The target is a bacterial PRC-barrel domain-containing protein.

Target sequence: MYLSLKTLKNLPVVTKNGQFLGKIREIEMEAETQNISRYFVASNQMVKRLTSKELIIAAVQVLSIDNEKMVVEDNLVKEEEMIKQAAAI

Starting binder sequence: GEEELEEALKILIQMYEDIKRDAEEFELTEEEFLLLIRSYIREAIKRSSGSAKKFFELMLEYIEERDEEAREIFRFIKEVIEELLEALQ

Predicted structure:
Amino acid sequence: MYLSLKTLKNLPVVTKNGQFLGKIREIEMEAETQNISRYFVASNQMVKRLTSKELIIAAVQVLSIDNEKMVVEDNLVKEEEMIKQAAAI
Amino acid sequence: GEEELEEALKILIQMYEDIKRDAEEFELTEEEFLLLIRSYIREAIKRSSGSAKKFFELMLEYIEERDEEAREIFRFIKEVIEELLEALQ
Repeated sequence: MYLSLKTLKNLPVVTKNGQFLGKIREIEMEAETQNISRYFVASNQMVKRLTSKELIIAAVQVLSIDNEKMVVEDNLVKEEEMIKQAAAI
Repeated sequence: GEEELEEALKILIQMYEDIKRDAEEFELTEEEFLLLIRSYIREAIKRSSGSAKKFFELMLEYIEERDEEAREIFRFIKEVIEELLEALQ
């Protein structure tokens, strides 16, 4: 299966438990490998309050993706904070 | 008591405004809009306690038992806010 950029833009992002997080706005591809590295998500108001930042989902955090939605793990915000802290070391 | 009613009202007003803003920002399908509304009610349940928590649990149960359009459910939330405001006069 392949997904076009048109399909990816505005694709809904949900958690395993069915929580709506927002929609994909942009992607980042690593030029050397041409692999998608990150998804930039326009998040709903609830998520914006929790993160205080733009929601960025690393490709490794994605459980599944198809032409209807992208599914991520339920603890995504907590996992993101731990990744940032480890990178600062 | 009146204090718990005020807590529920404050949470409900913020939830209503957040849903409204998200609906204006995103192009939501009917299914996505329903998922958004339910996500907000589940968050309200997690963040509340006592009678306020029970109130939101009953609201979620009521909404899930009905086969109504998302816009009608959204209108129902506003009507509940108006009723609570009158009760606190």

All structures here, and all verdicts on whether a mutation helps binding, are computed rather than measured.

Would swapping the starting binder for its Leu28→Glu variant improve our hit against the target?

Prediction: No, a setback. In the binder's loop between helices 1 and 2, Leu28 only grazes the target's Phe20 and Lys23. Glutamate hydrogen-bonds to target Asn10 instead, but a charge may be unwelcome beside the Phe20 ring. The starting binder remains the working design.

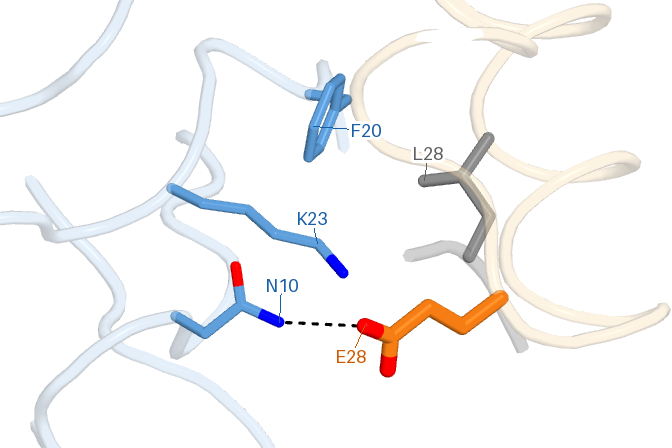
Leu28→Glu near target Asn10, Phe20 and Lys23, with the old side chain gray, the new one orange and target residues blue. In every panel, a dashed line is a polar contact in that particular model; some don't hold up in repeat predictions, and the text doesn't count them.

Should the Asp22→Glu/Ser39→Gly candidate bind worse than the working design?

Prediction: Yes, far worse, with no reliable binding pose. Asp22 in helix 1 lies against target Asn44 and Gln45 and hydrogen-bonds to the Gln45 backbone. Ser39 in helix 2 touches target Gln19 and bonds to the Phe20 backbone. Glutamate may overreach, while glycine removes a hydroxyl and can loosen a helix. Either could be responsible.

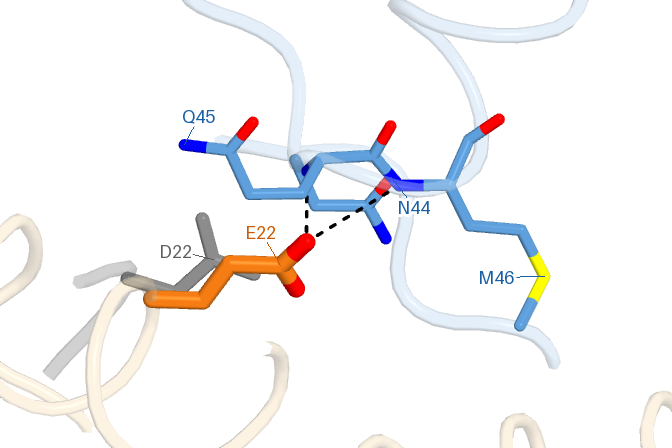
Asp22→Glu near target Asn44, Gln45 and Met46.

Does Phe26→Met/Phe33→Gln reduce the binder's predicted affinity?

Prediction: Yes, it reduces it. Phe26 in helix 1 rests on target Lys23, Ala42 and Ser43, whereas methionine meets only Asn44. Position 33 in helix 2 has no lasting target contact either way, though losing its ring could unsettle the binder's fold. Binder Asp22 and Glu25 gain hydrogen bonds to target Gln45, and Leu28 settles on target Phe20, without rescuing the pair.

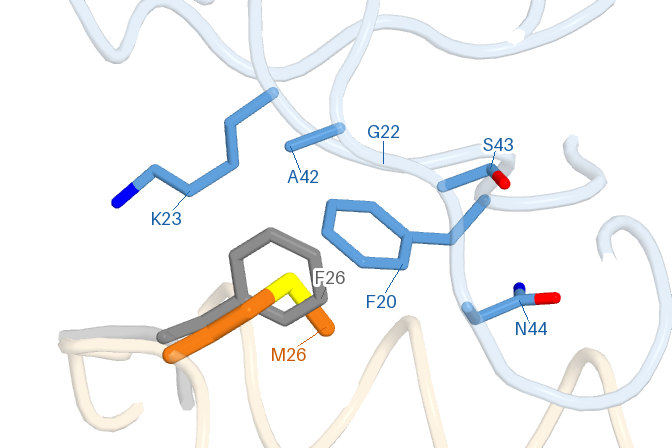
Phe26→Met near target Lys23, Ala42, Ser43 and Asn44.

How would Phe26→Leu change the binder's engagement with the target?

Prediction: It strengthens engagement, and this becomes the working design. Leucine trades the ring's contacts with target Lys23 and Ser43 for Asn44, keeping Ala42. A compact hydrophobic group may seat better here. Binder Asp22, Glu25 and Leu28 gain the same contacts as in the previous candidate, so those alone cannot explain the improvement.

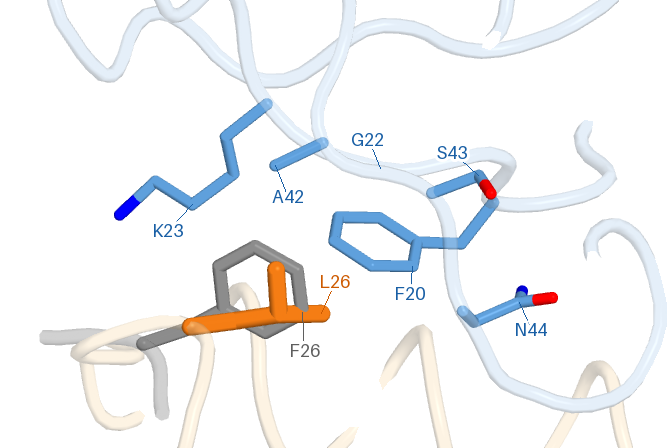
Phe26→Leu near target Lys23, Ala42, Ser43 and Asn44.

Would adopting Leu36→Phe improve our hit?

Prediction: No, a large setback. Leu36 in helix 2 presses against target Phe20, and with phenylalanine there the binder has no dependable pose. Aromatic rings can stack favorably, but this one probably lacks the room.

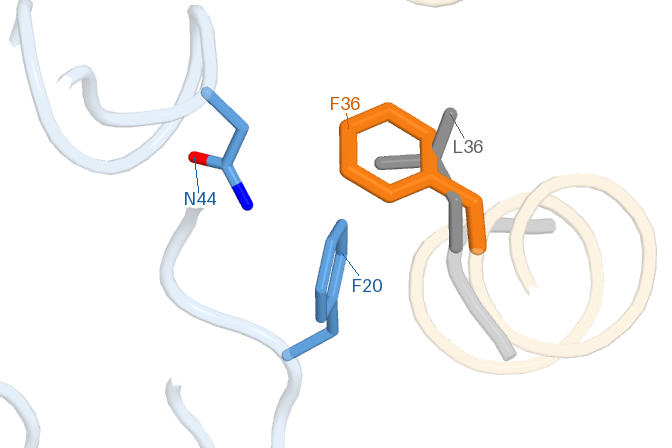
Leu36→Phe near target Phe20 and Asn44.

In deciding what to keep, should we expect Asp22→Ile/Glu25→Gln to bind worse than the working design?

Prediction: Yes, much worse, with no clear docking position. Both helix 1 residues hydrogen-bond to target Gln45, and Glu25 forms a salt bridge with target Lys48. Isoleucine's side chain cannot hydrogen-bond and glutamine has no charge, so the pair plausibly dismantles this polar network.

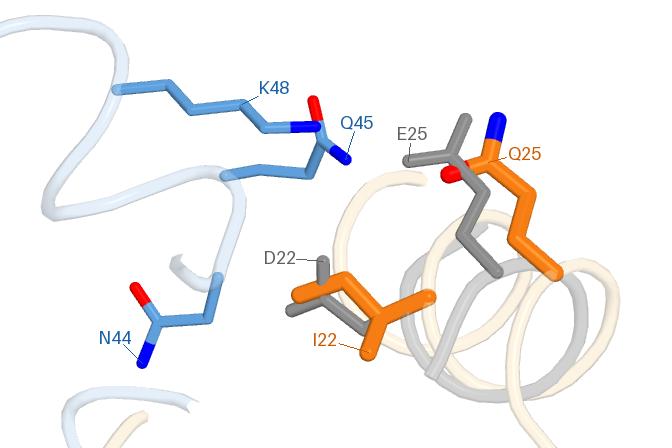
Asp22→Ile/Glu25→Gln laid onto the earlier design's pose, near target Asn44, Gln45 and Lys48.

Does Lys10→Arg/Gln14→Met lower the computed affinity?

Prediction: No, it leaves it about as is, and the working design stays. Both positions are in helix 1. Position 10 keeps its charge and still makes no steady target contact. Methionine lies against target Arg49 as glutamine does, suggesting that this contact needs no amide.

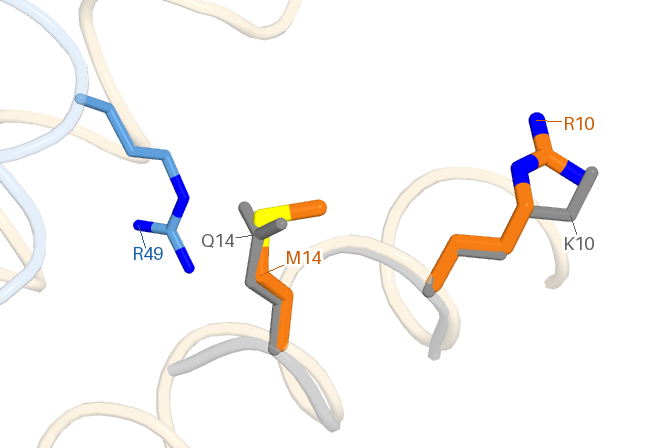
Gln14→Met and Lys10→Arg, shown with target Arg49.

What would Leu28→Glu/Tyr40→Val do to engagement?

Prediction: It weakens engagement greatly, leaving no trustworthy pose. Leu28 now rests on target Phe20, while Tyr40 in helix 2 covers target Met46 and hydrogen-bonds to the backbones of Gln45 and Met46. Valine has neither tyrosine's reach nor its hydroxyl. Since Leu28→Glu was already unfavorable alone, valine's share of the damage is uncertain.

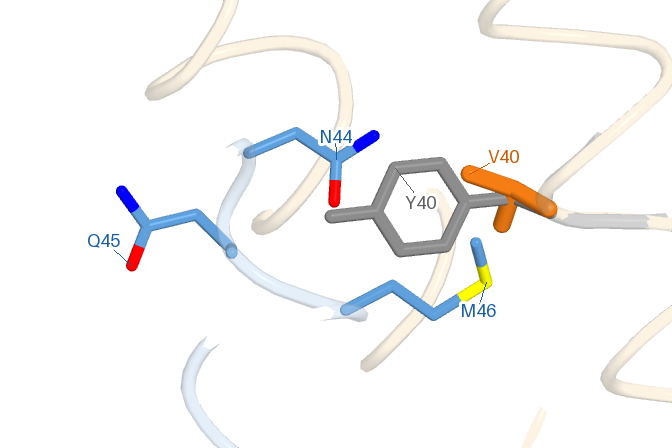
Tyr40→Val near target Asn44, Gln45 and Met46.

Would switching to Ile11→Leu/Gln14→Met give us a better hit?

Prediction: No, it's a lateral change, and is not carried forward. Position 11 in helix 1 swaps one hydrophobic isomer for another without steadily touching the target. Met14 again preserves the contact with target Arg49.

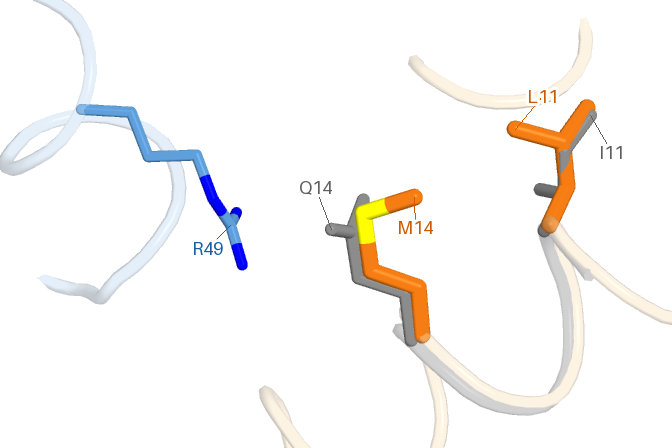
Gln14→Met and Ile11→Leu, shown with target Arg49.

Is the Leu36→Ile candidate expected to bind worse than the working design?

Prediction: Yes, far worse. Isoleucine still touches target Phe20, so the contacts don't explain the drop. It branches closer to the backbone than leucine, which may crowd its neighbors or strain helix 2.

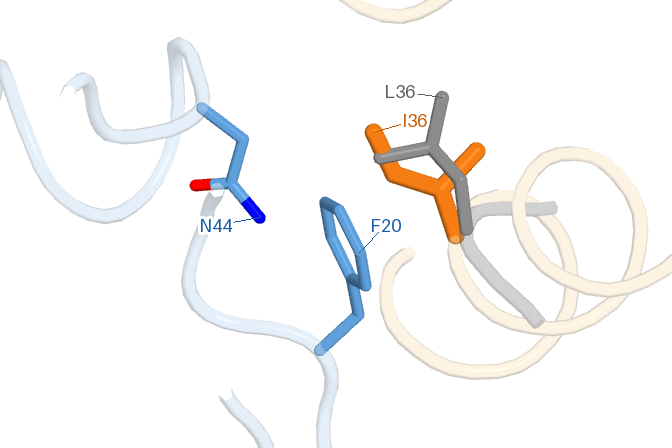
Leu36→Ile near target Phe20 and Asn44.

Does Asp22→His/Glu27→Lys reduce predicted affinity?

Prediction: Yes, sharply, and no convincing pose remains. Histidine replaces the small carboxylate bonded to target Gln45 with a ring. Glu27, in the loop, bonds through its backbone to target Lys23. Lysine could do likewise, but would bring like charges together. Every candidate altering Asp22 has fared badly, though always with a second mutation.

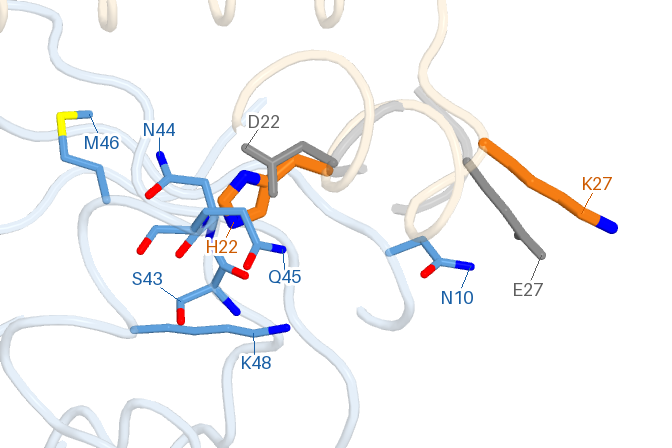
Asp22→His/Glu27→Lys laid onto the earlier design's pose, near target Asn10, Asn44, Gln45 and Lys48.

How would Lys10→Arg/Arg21→Ala affect engagement?

Prediction: It leaves engagement essentially unchanged, so the working design stands. Position 10 still has no steady partner. At position 21 in helix 1, alanine touches target Gln45 just as arginine does, so the long charged side chain appears dispensable.

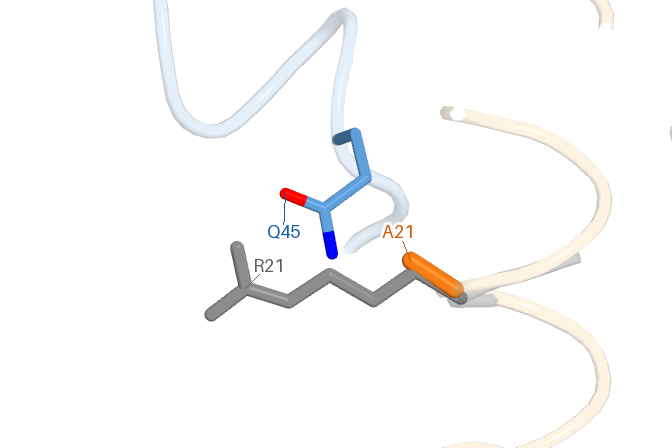
Arg21→Ala near target Gln45.

Would trading the working design for Leu28→Tyr improve our hit?

Prediction: No, a major setback. Tyrosine keeps the loop's contact with target Phe20 and adds Lys23, while binder Ser39 also leans on Phe20. Added contacts need not mean a better fit: as with glutamate, this spot may resist a polar group, and the ring may also be too bulky.

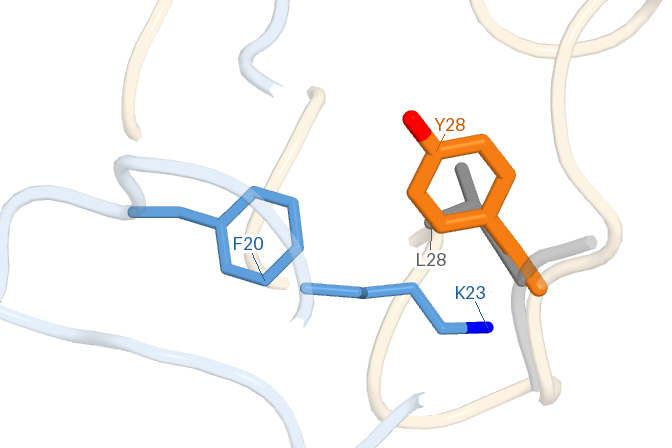
Leu28→Tyr near target Phe20 and Lys23.

Should Leu36→Ala bind worse than the working design?

Prediction: No, about the same, and the working design keeps its leucine. Alanine still reaches target Phe20. Elsewhere, binder Ser39 meets that ring, Leu35 touches target Val14, and the Leu26 backbone bonds to target Lys23. Alongside phenylalanine and isoleucine, this suggests that position 36 tolerates shrinking but not extra bulk or branching near the backbone.

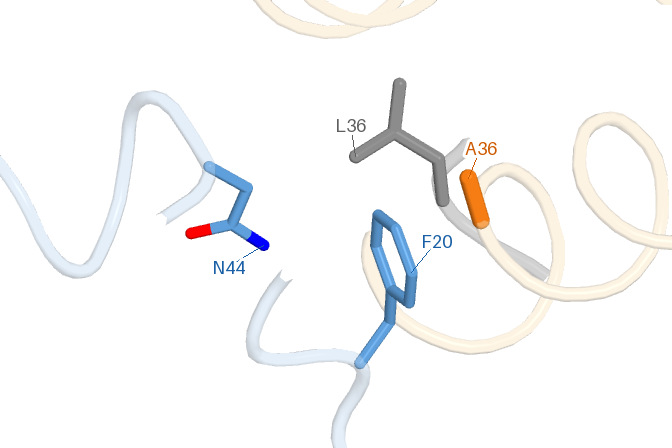
Leu36→Ala near target Phe20 and Asn44.

Does Glu31→Arg/Glu43→Ile lower the binder's modelled affinity?

Prediction: No, it raises it, and both helix 2 mutations enter the working design. Glu43 touches only target Met46, while isoleucine also reaches Glu79 and Ile83, plausibly adding hydrophobic packing and removing repulsion from Glu79. Binder Lys46 now meets target Glu79, and Gln14 reaches target Ile89 and bonds to the Ala86 backbone, although Tyr40 loses its bond to target Met46. Position 31 has no steady target contact before or after, but neither mutation is tested alone.

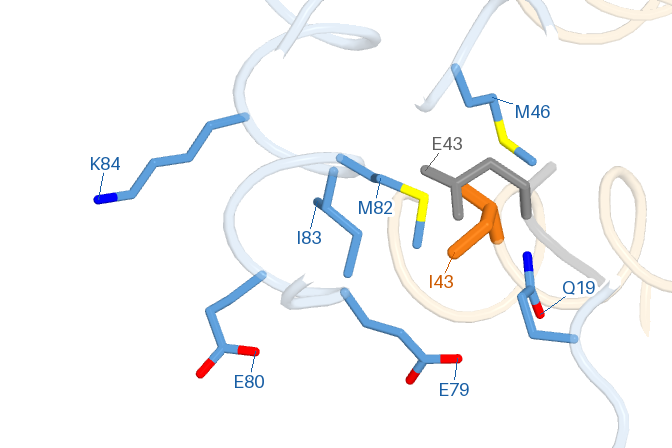
Glu43→Ile near target Met46, Glu79, Met82 and Ile83.

How would Val80→Ser change engagement?

Prediction: It leaves engagement much as it is, and is not kept. Position 80 in helix 4 lies away from the target with either side chain. Binder Gln14 picks up packing against target Ala86, to no evident benefit.

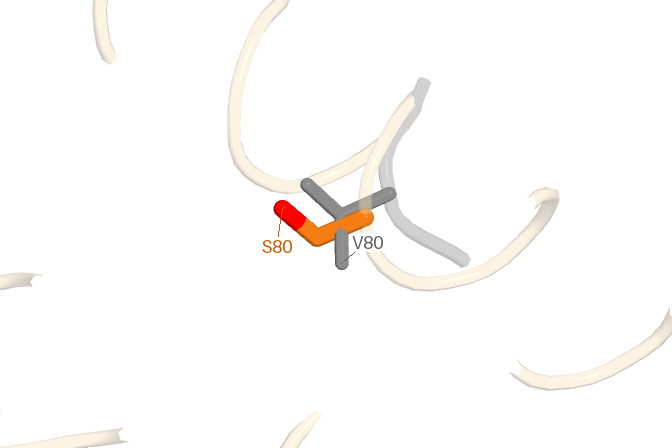
Val80→Ser, with no target residue close enough to be drawn.

Would adding Gln14→Met to the working design improve our hit?

Prediction: No, a setback. Methionine rests on target Ala86 and Ile89 but loses glutamine's hydrogen bond to the Ala86 backbone, and a new contact between binder Arg47 and target Ala87 does not compensate. The same mutation seemed harmless in earlier pairs, probably because Gln14 then had no such bond to lose.

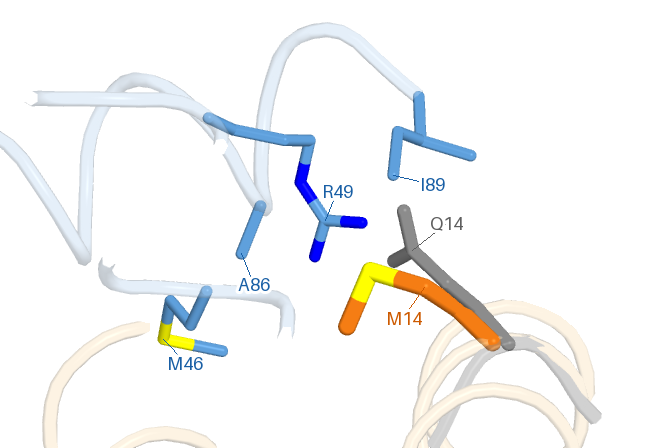
Gln14→Met near target Met46, Arg49, Ala86 and Ile89.

The best design overall carries Phe26→Leu/Glu31→Arg/Glu43→Ile. It has a confidently modelled interface and is predicted to bind far better than the starting binder.

Final binder sequence: GEEELEEALKILIQMYEDIKRDAEELELTEREFLLLIRSYIRIAIKRSSGSAKKFFELMLEYIEERDEEAREIFRFIKEVIEELLEALQ

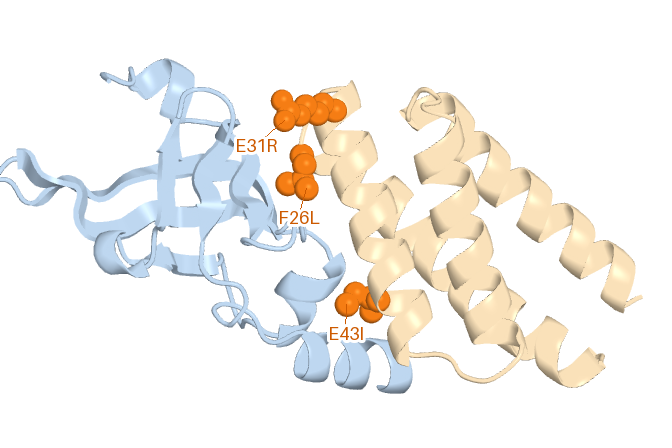
The final complex, with the target pale blue, the binder pale orange and side chains that differ from the start as orange spheres.

Against this target, the predictions favor modestly sized hydrophobic side chains around its Phe20 and Ala42: leucine at binder positions 26 and 28, and leucine or alanine at 36. They disfavor glutamate or tyrosine at 28, and phenylalanine or isoleucine at 36.

They also favor keeping the binder's polar anchors: Asp22 and Glu25 for target Gln45 and Lys48, Ser39 and Tyr40 for the target backbone, and Asp18 and Glu32 for salt bridges to target Arg49 and Lys23. The first four were changed only in paired mutations, and the last two never, so their individual worth is uncertain.

Finally, they favor reaching the target's C-terminal helix, with hydrophobic Ile43 (introduced alongside Arg31) against its Met46 and Ile83, positive Lys46 beside its Glu79, and Gln14 and Arg47 bonding to its Ala86 backbone. Once that bond forms, binder position 14 appears to need a hydrogen-bonding side chain, whereas the changes tried at 10, 11, 21 and 80 make little predicted difference.